Nanobody variants against an MmcQ/YjbR family protein

The target is an MmcQ/YjbR family DNA-binding protein from Actinomycetes: MTAPGIAAYCLGLNGTSEDTPFPRSPGLTVFKVGGRIFAFCALGELPLKISLKCDPDDALRLREAHPAVVPGWHLNKRHWNTVTVGELPARMVRELIEDSYDLVVAGLPKAERLRLDRA

The starting binder is a nanobody, numbered sequentially along its chain: EVQLVESGGGVVQPGGSLRLSCAASGFTFSSFMMYWYRQAAGIERELIASISKSGETDYVDSVKGRFTISRDNSENTMYLQMNSLRAEDTGLYYCARRRYGVRSRGLDGFYWGQGTLVTVSS

All structures and effects described here are computed predictions, untested by experiment.

Is glutamate in place of binder Asp58, a CDR2 residue salt-bridged to target Arg94, likely to harm binding?

Prediction: No, likely neutral. The longer acid keeps the bridge and adds packing against Arg94, so either length seems to serve. The starting design remains the reference, the best so far.

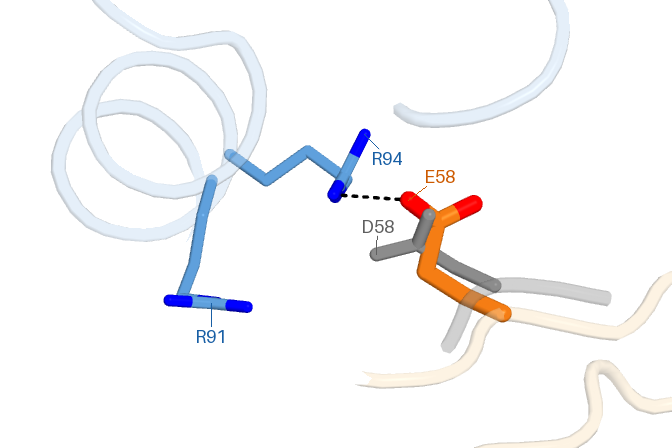
Glutamate (orange) in place of binder Asp58 (gray), with target Arg91 and Arg94 (blue). These views use one predicted model apiece and draw its polar contacts as dashes; the text follows the consensus of the predictions, so the two can differ.

In CDR3, binder Arg97 pairs with target Asp117, and binder Arg105 with target Glu95, Glu98 and Asp99. Does a variant with histidine in place of Arg97 and tyrosine in place of Arg105 hold on more tightly?

Prediction: Seemingly not; its grip loosens. No reliable pose emerges. Losing positive charge opposite these acids is a plausible cause, though neither change is isolated.

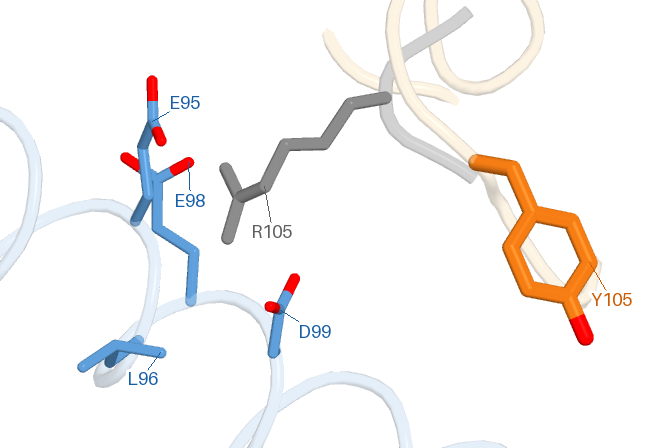
Tyrosine in place of binder Arg105, overlaid on the earlier pose, with target Glu95, Glu98 and Asp99.

Binder Arg98 forms salt bridges with target Glu98 and Asp102, while binder Val102 only grazes the latter. Do threonine in place of Arg98 and arginine in place of Val102 strengthen binding?

Prediction: No, binding gets weaker. The pose is uncertain, but an arginine farther along CDR3 apparently cannot stand in for the one removed.

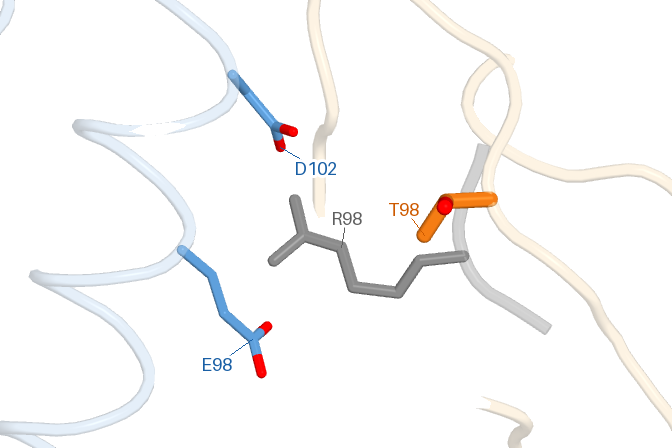
Threonine in place of binder Arg98, with target Glu98 and Asp102.

Binder Arg103, in CDR3, pairs with target Asp55 and rests against target Leu103. Is proline in its place likely to harm binding?

Prediction: No, likely very beneficial, and this becomes the reference. Proline finds no lasting partner, but binder Glu56, Asp58 and Tyr100 gain packing on target Ala8, Arg94 and Leu116, respectively, while several contacts with target Arg118 disappear. Proline restricts the backbone and may favor a better-fitting loop shape.

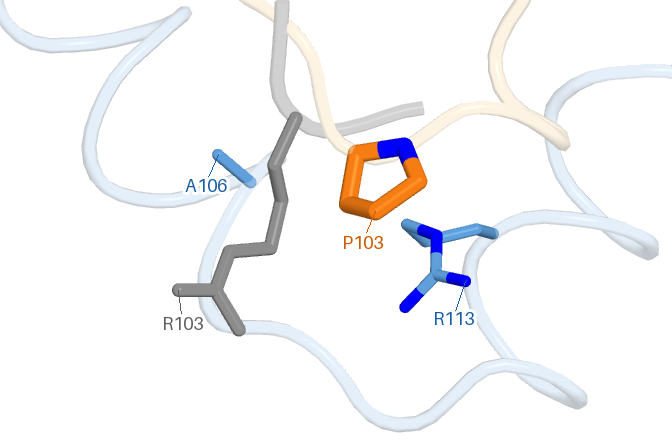
Proline in place of binder Arg103, the old binder overlaid on the new pose, with target Ala106 and Arg113.

Binder Met33, in CDR1, lies against target Tyr9, and binder Tyr100, in CDR3, sits among target Asn14, Tyr101, Leu116 and Asp117. Does a variant with glutamine in place of Met33 and leucine in place of Tyr100 hold on more tightly?

Prediction: Seemingly yes, and both changes enter the reference. Glutamine makes little contact, while leucine keeps tyrosine's partners. The pose shifts, and binder Thr28 gains hydrogen bonds to the backbone of target Arg118 and Ala119. The smaller leucine may let the binder settle differently.

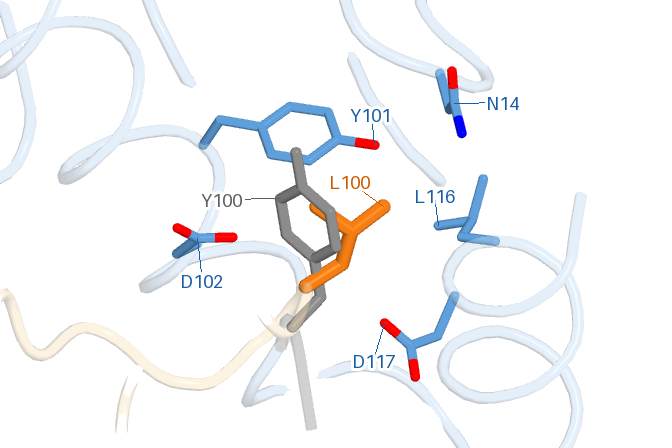
Leucine in place of binder Tyr100, the old binder overlaid on the new pose, with target Asn14, Tyr101, Leu116 and Asp117.

Binder Asp58 now pairs with target Arg91 and Arg94, binder Arg105 pairs with target Glu98 and Asp99, and the backbone of binder Gly101 hydrogen-bonds to target Asp102. Do tyrosine in place of Asp58, leucine in place of Gly101 and proline in place of Arg105 strengthen binding?

Prediction: No, binding gets much weaker. Tyrosine lies against the target arginines, proline has no stable contact, and leucine reaches target Lys110, Arg113, Leu114 and Asp117. The new contacts probably cannot repay the lost salt bridges and glycine's hydrogen bond.

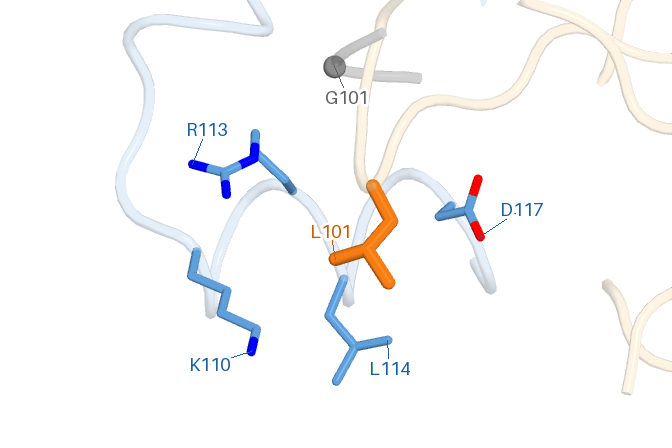
Leucine in place of binder Gly101, the old binder overlaid on the new pose, with target Lys110, Arg113, Leu114 and Asp117.

Binder Leu100 touches target Asn14, Tyr101, Leu116 and Asp117, and binder Gly101 bonds to target Asp102. Are tyrosine in place of Leu100 and leucine in place of Gly101 likely to harm binding?

Prediction: Yes, likely very harmful. Tyrosine adds contact with target Val105, and leucine trades target Asp102 for Lys110, Arg113 and Leu114. The pose shifts and CDR1 loses contacts with target Asp117 and Arg118, suggesting that this loop accommodates the added bulk poorly.

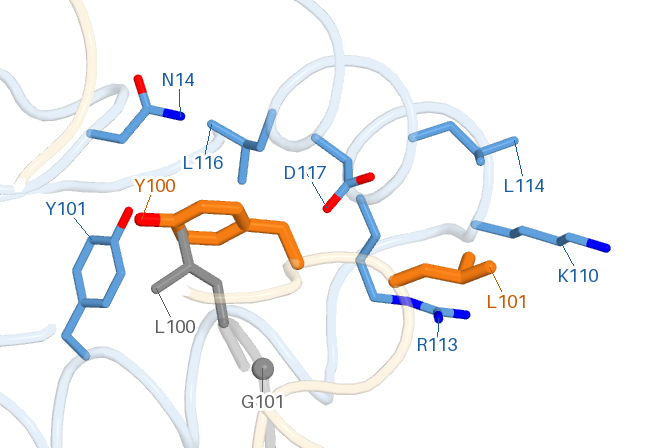
Tyrosine and leucine in place of binder Leu100 and Gly101, with target Asn14, Tyr101, Arg113, Leu114 and Asp117.

Binder Tyr35 only brushes target Glu98, while binder Gly101 has its bond to target Asp102. Does a variant with phenylalanine in place of Tyr35 and lysine in place of Gly101 hold on more tightly?

Prediction: Seemingly not; its grip loosens greatly. With no dependable pose, contacts cannot show whether the missing hydroxyl or the long, charged lysine is responsible.

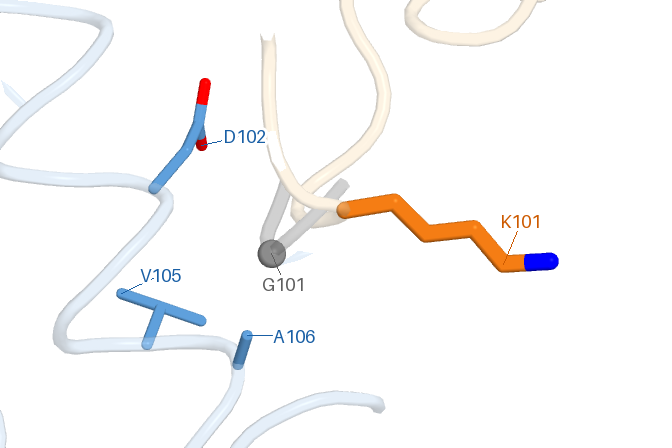
Lysine in place of binder Gly101, overlaid on the earlier pose, with target Asp102, Val105 and Ala106.

Binder Gln33 scarcely reaches target Tyr9 and Glu98. Does methionine in its place, together with leucine in place of binder Gly101, the partner of target Asp102, strengthen binding?

Prediction: No, binding gets much weaker. Methionine meets target Tyr9 and Leu13, while leucine again turns to target Lys110, Arg113 and Leu114. Losing the Asp102 bond and CDR1 contacts with target Arg118 may outweigh that packing.

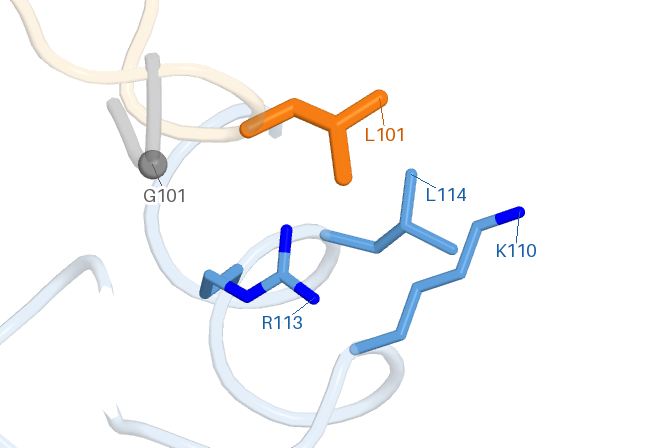
Leucine in place of binder Gly101, the old binder overlaid on the new pose, with target Lys110, Arg113 and Leu114.

Binder Lys53, in CDR2, hydrogen-bonds to target Gly12 and Asn14, and binder Leu100 also touches that asparagine. Are isoleucine in place of Lys53 and tyrosine in place of Leu100 likely to harm binding?

Prediction: Yes, likely very harmful. The binder cannot be placed with confidence. Isoleucine's side chain cannot donate hydrogen bonds, but the tyrosine could equally be the cause.

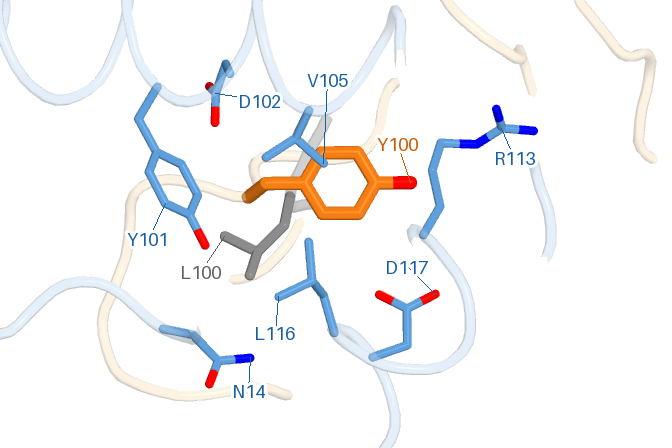
Tyrosine in place of binder Leu100, with target Asn14, Tyr101, Val105, Leu116 and Asp117.

Does the binder hold on more tightly with only tyrosine in place of its Leu100, amid target Asn14, Tyr101, Leu116 and Asp117?

Prediction: Seemingly not; its grip loosens greatly. Tyrosine keeps those partners, but binder Pro103 loses its packing on target Asp102 and Leu103, and binder Arg105 its hydrogen bond to target Glu95. In this setting, the larger ring may displace the rest of CDR3.

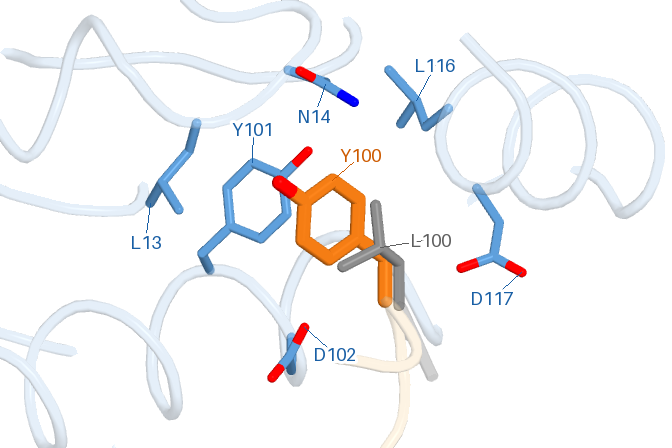
Tyrosine in place of binder Leu100, with target Asn14, Tyr101, Asp102, Leu116 and Asp117.

Binder Arg99 skims target Asp102 and Asp117, which bond to the backbones of binder Gly101 and Leu100, respectively. Do asparagine in place of Arg99, tyrosine in place of Leu100 and leucine in place of Gly101 strengthen binding?

Prediction: Yes, they strengthen binding, and all three enter the reference. In a shifted pose, tyrosine adds packing on target Val105 and Arg113 and a hydrogen bond to target Tyr101, while leucine rests on target Leu114 and Asp117. Asparagine hardly touches the target, yet it alone separates this variant from the much weaker one in the seventh step. Replacing the long, charged arginine may let the loop seat both bulky neighbors.

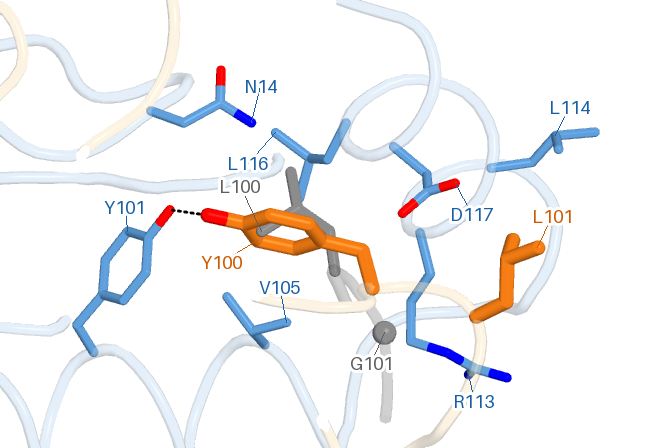
Tyrosine and leucine in place of binder Leu100 and Gly101, the old binder overlaid on the new pose, with target Tyr101, Val105, Arg113, Leu114 and Asp117.

Binder Thr28 hydrogen-bonds to the backbone of target Ala119, and binder Tyr35 now bonds to target Glu98. Are valine in place of Thr28 and histidine in place of Tyr35 likely to harm binding?

Prediction: Yes, likely harmful. Valine offers Ala119 only packing, and histidine hardly reaches Glu98. Binder Gln33 bonds to that glutamate instead but leaves target Leu13 and Asn14. One or both lost hydroxyls probably matter.

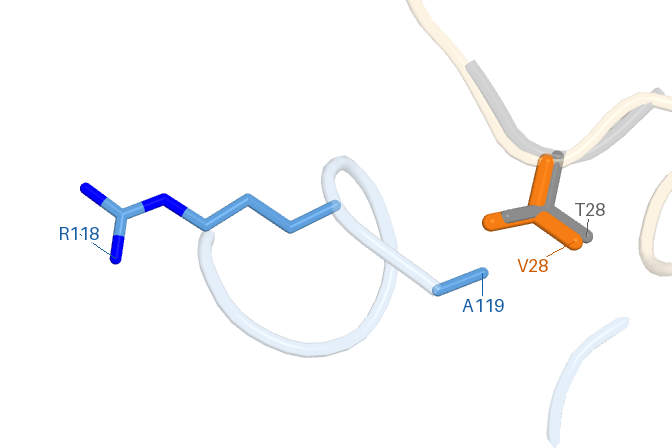
Valine in place of binder Thr28, with target Arg118 and Ala119.

Binder Arg105 pairs with target Asp99 and lies against target Asp102 and Leu103. Does a variant with glutamate in its place hold on more tightly?

Prediction: Seemingly not; its grip loosens. Glutamate makes no lasting contact, probably because this acidic patch repels it.

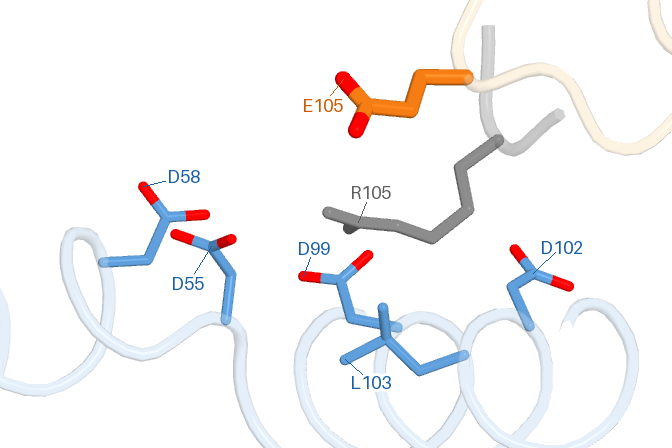
Glutamate in place of binder Arg105, with target Asp55, Asp58, Asp99, Asp102 and Leu103.

Binder Glu56 touches target Ala8, while target Asp117 is grazed by binder Asn99 and hydrogen-bonded by binder Tyr111. Do aspartate in place of Glu56, serine in place of Asn99 and alanine in place of Tyr111 strengthen binding?

Prediction: No, binding gets weaker. Aspartate and serine make only faint contact, and alanine lets go of Asp117. The shorter side chains may lack reach, though this step cannot apportion the loss.

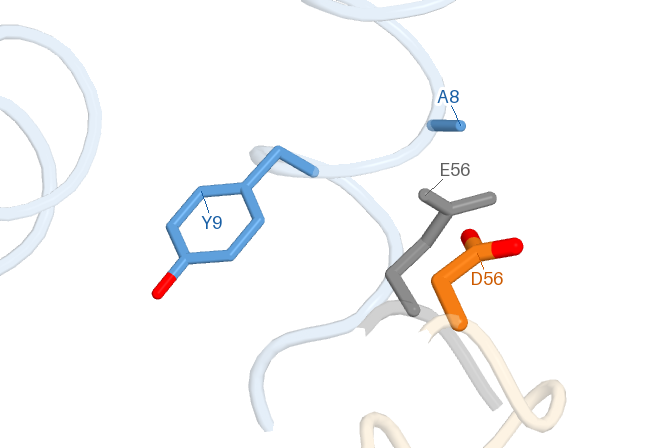
Aspartate in place of binder Glu56, with target Ala8 and Tyr9.

The best design overall comes from the twelfth step and is predicted to bind far better than the start. It carries glutamine in place of Met33, asparagine in place of Arg99, leucine in place of Gly101 and proline in place of Arg103: EVQLVESGGGVVQPGGSLRLSCAASGFTFSSFQMYWYRQAAGIERELIASISKSGETDYVDSVKGRFTISRDNSENTMYLQMNSLRAEDTGLYYCARRNYLVPSRGLDGFYWGQGTLVTVSS

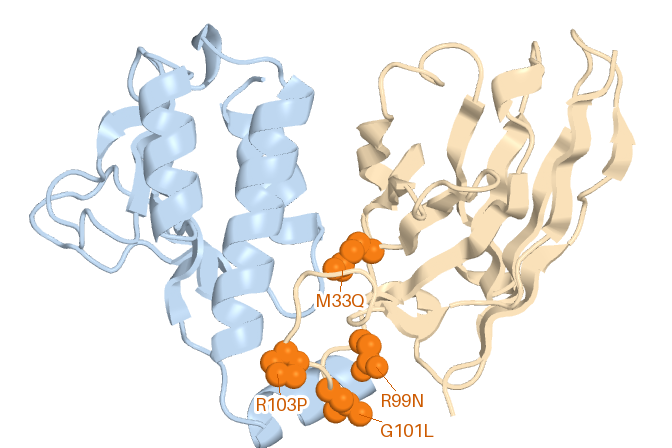
The final complex, with the target pale blue, the binder pale orange and side chains that differ from the start as orange spheres.

The predictions favor a binder whose CDR3 meets the target's acids with positive charge: binder Arg97, Arg98 and Arg105 opposite target Asp117, Asp102 and Asp99. Around these, they favor an acid at binder position 58 for target Arg94, and hydroxyl-bearing binder Thr28, Tyr35 and Tyr111 for target Ala119, Glu98 and Asp117. Most of these preferences rest on combined changes.

Loop shape appears to matter too. The predictions favor proline at binder position 103, with tyrosine at 100 and leucine at 101 against the target's helical surface when asparagine occupies 99. If binder Arg99 stays alongside Gln33, they prefer leucine at 100 and glycine at 101. They disfavor an acid at binder position 105, removing the salt-bridging arginines, and enlarging positions 100 and 101 without regard to their neighbor at 99.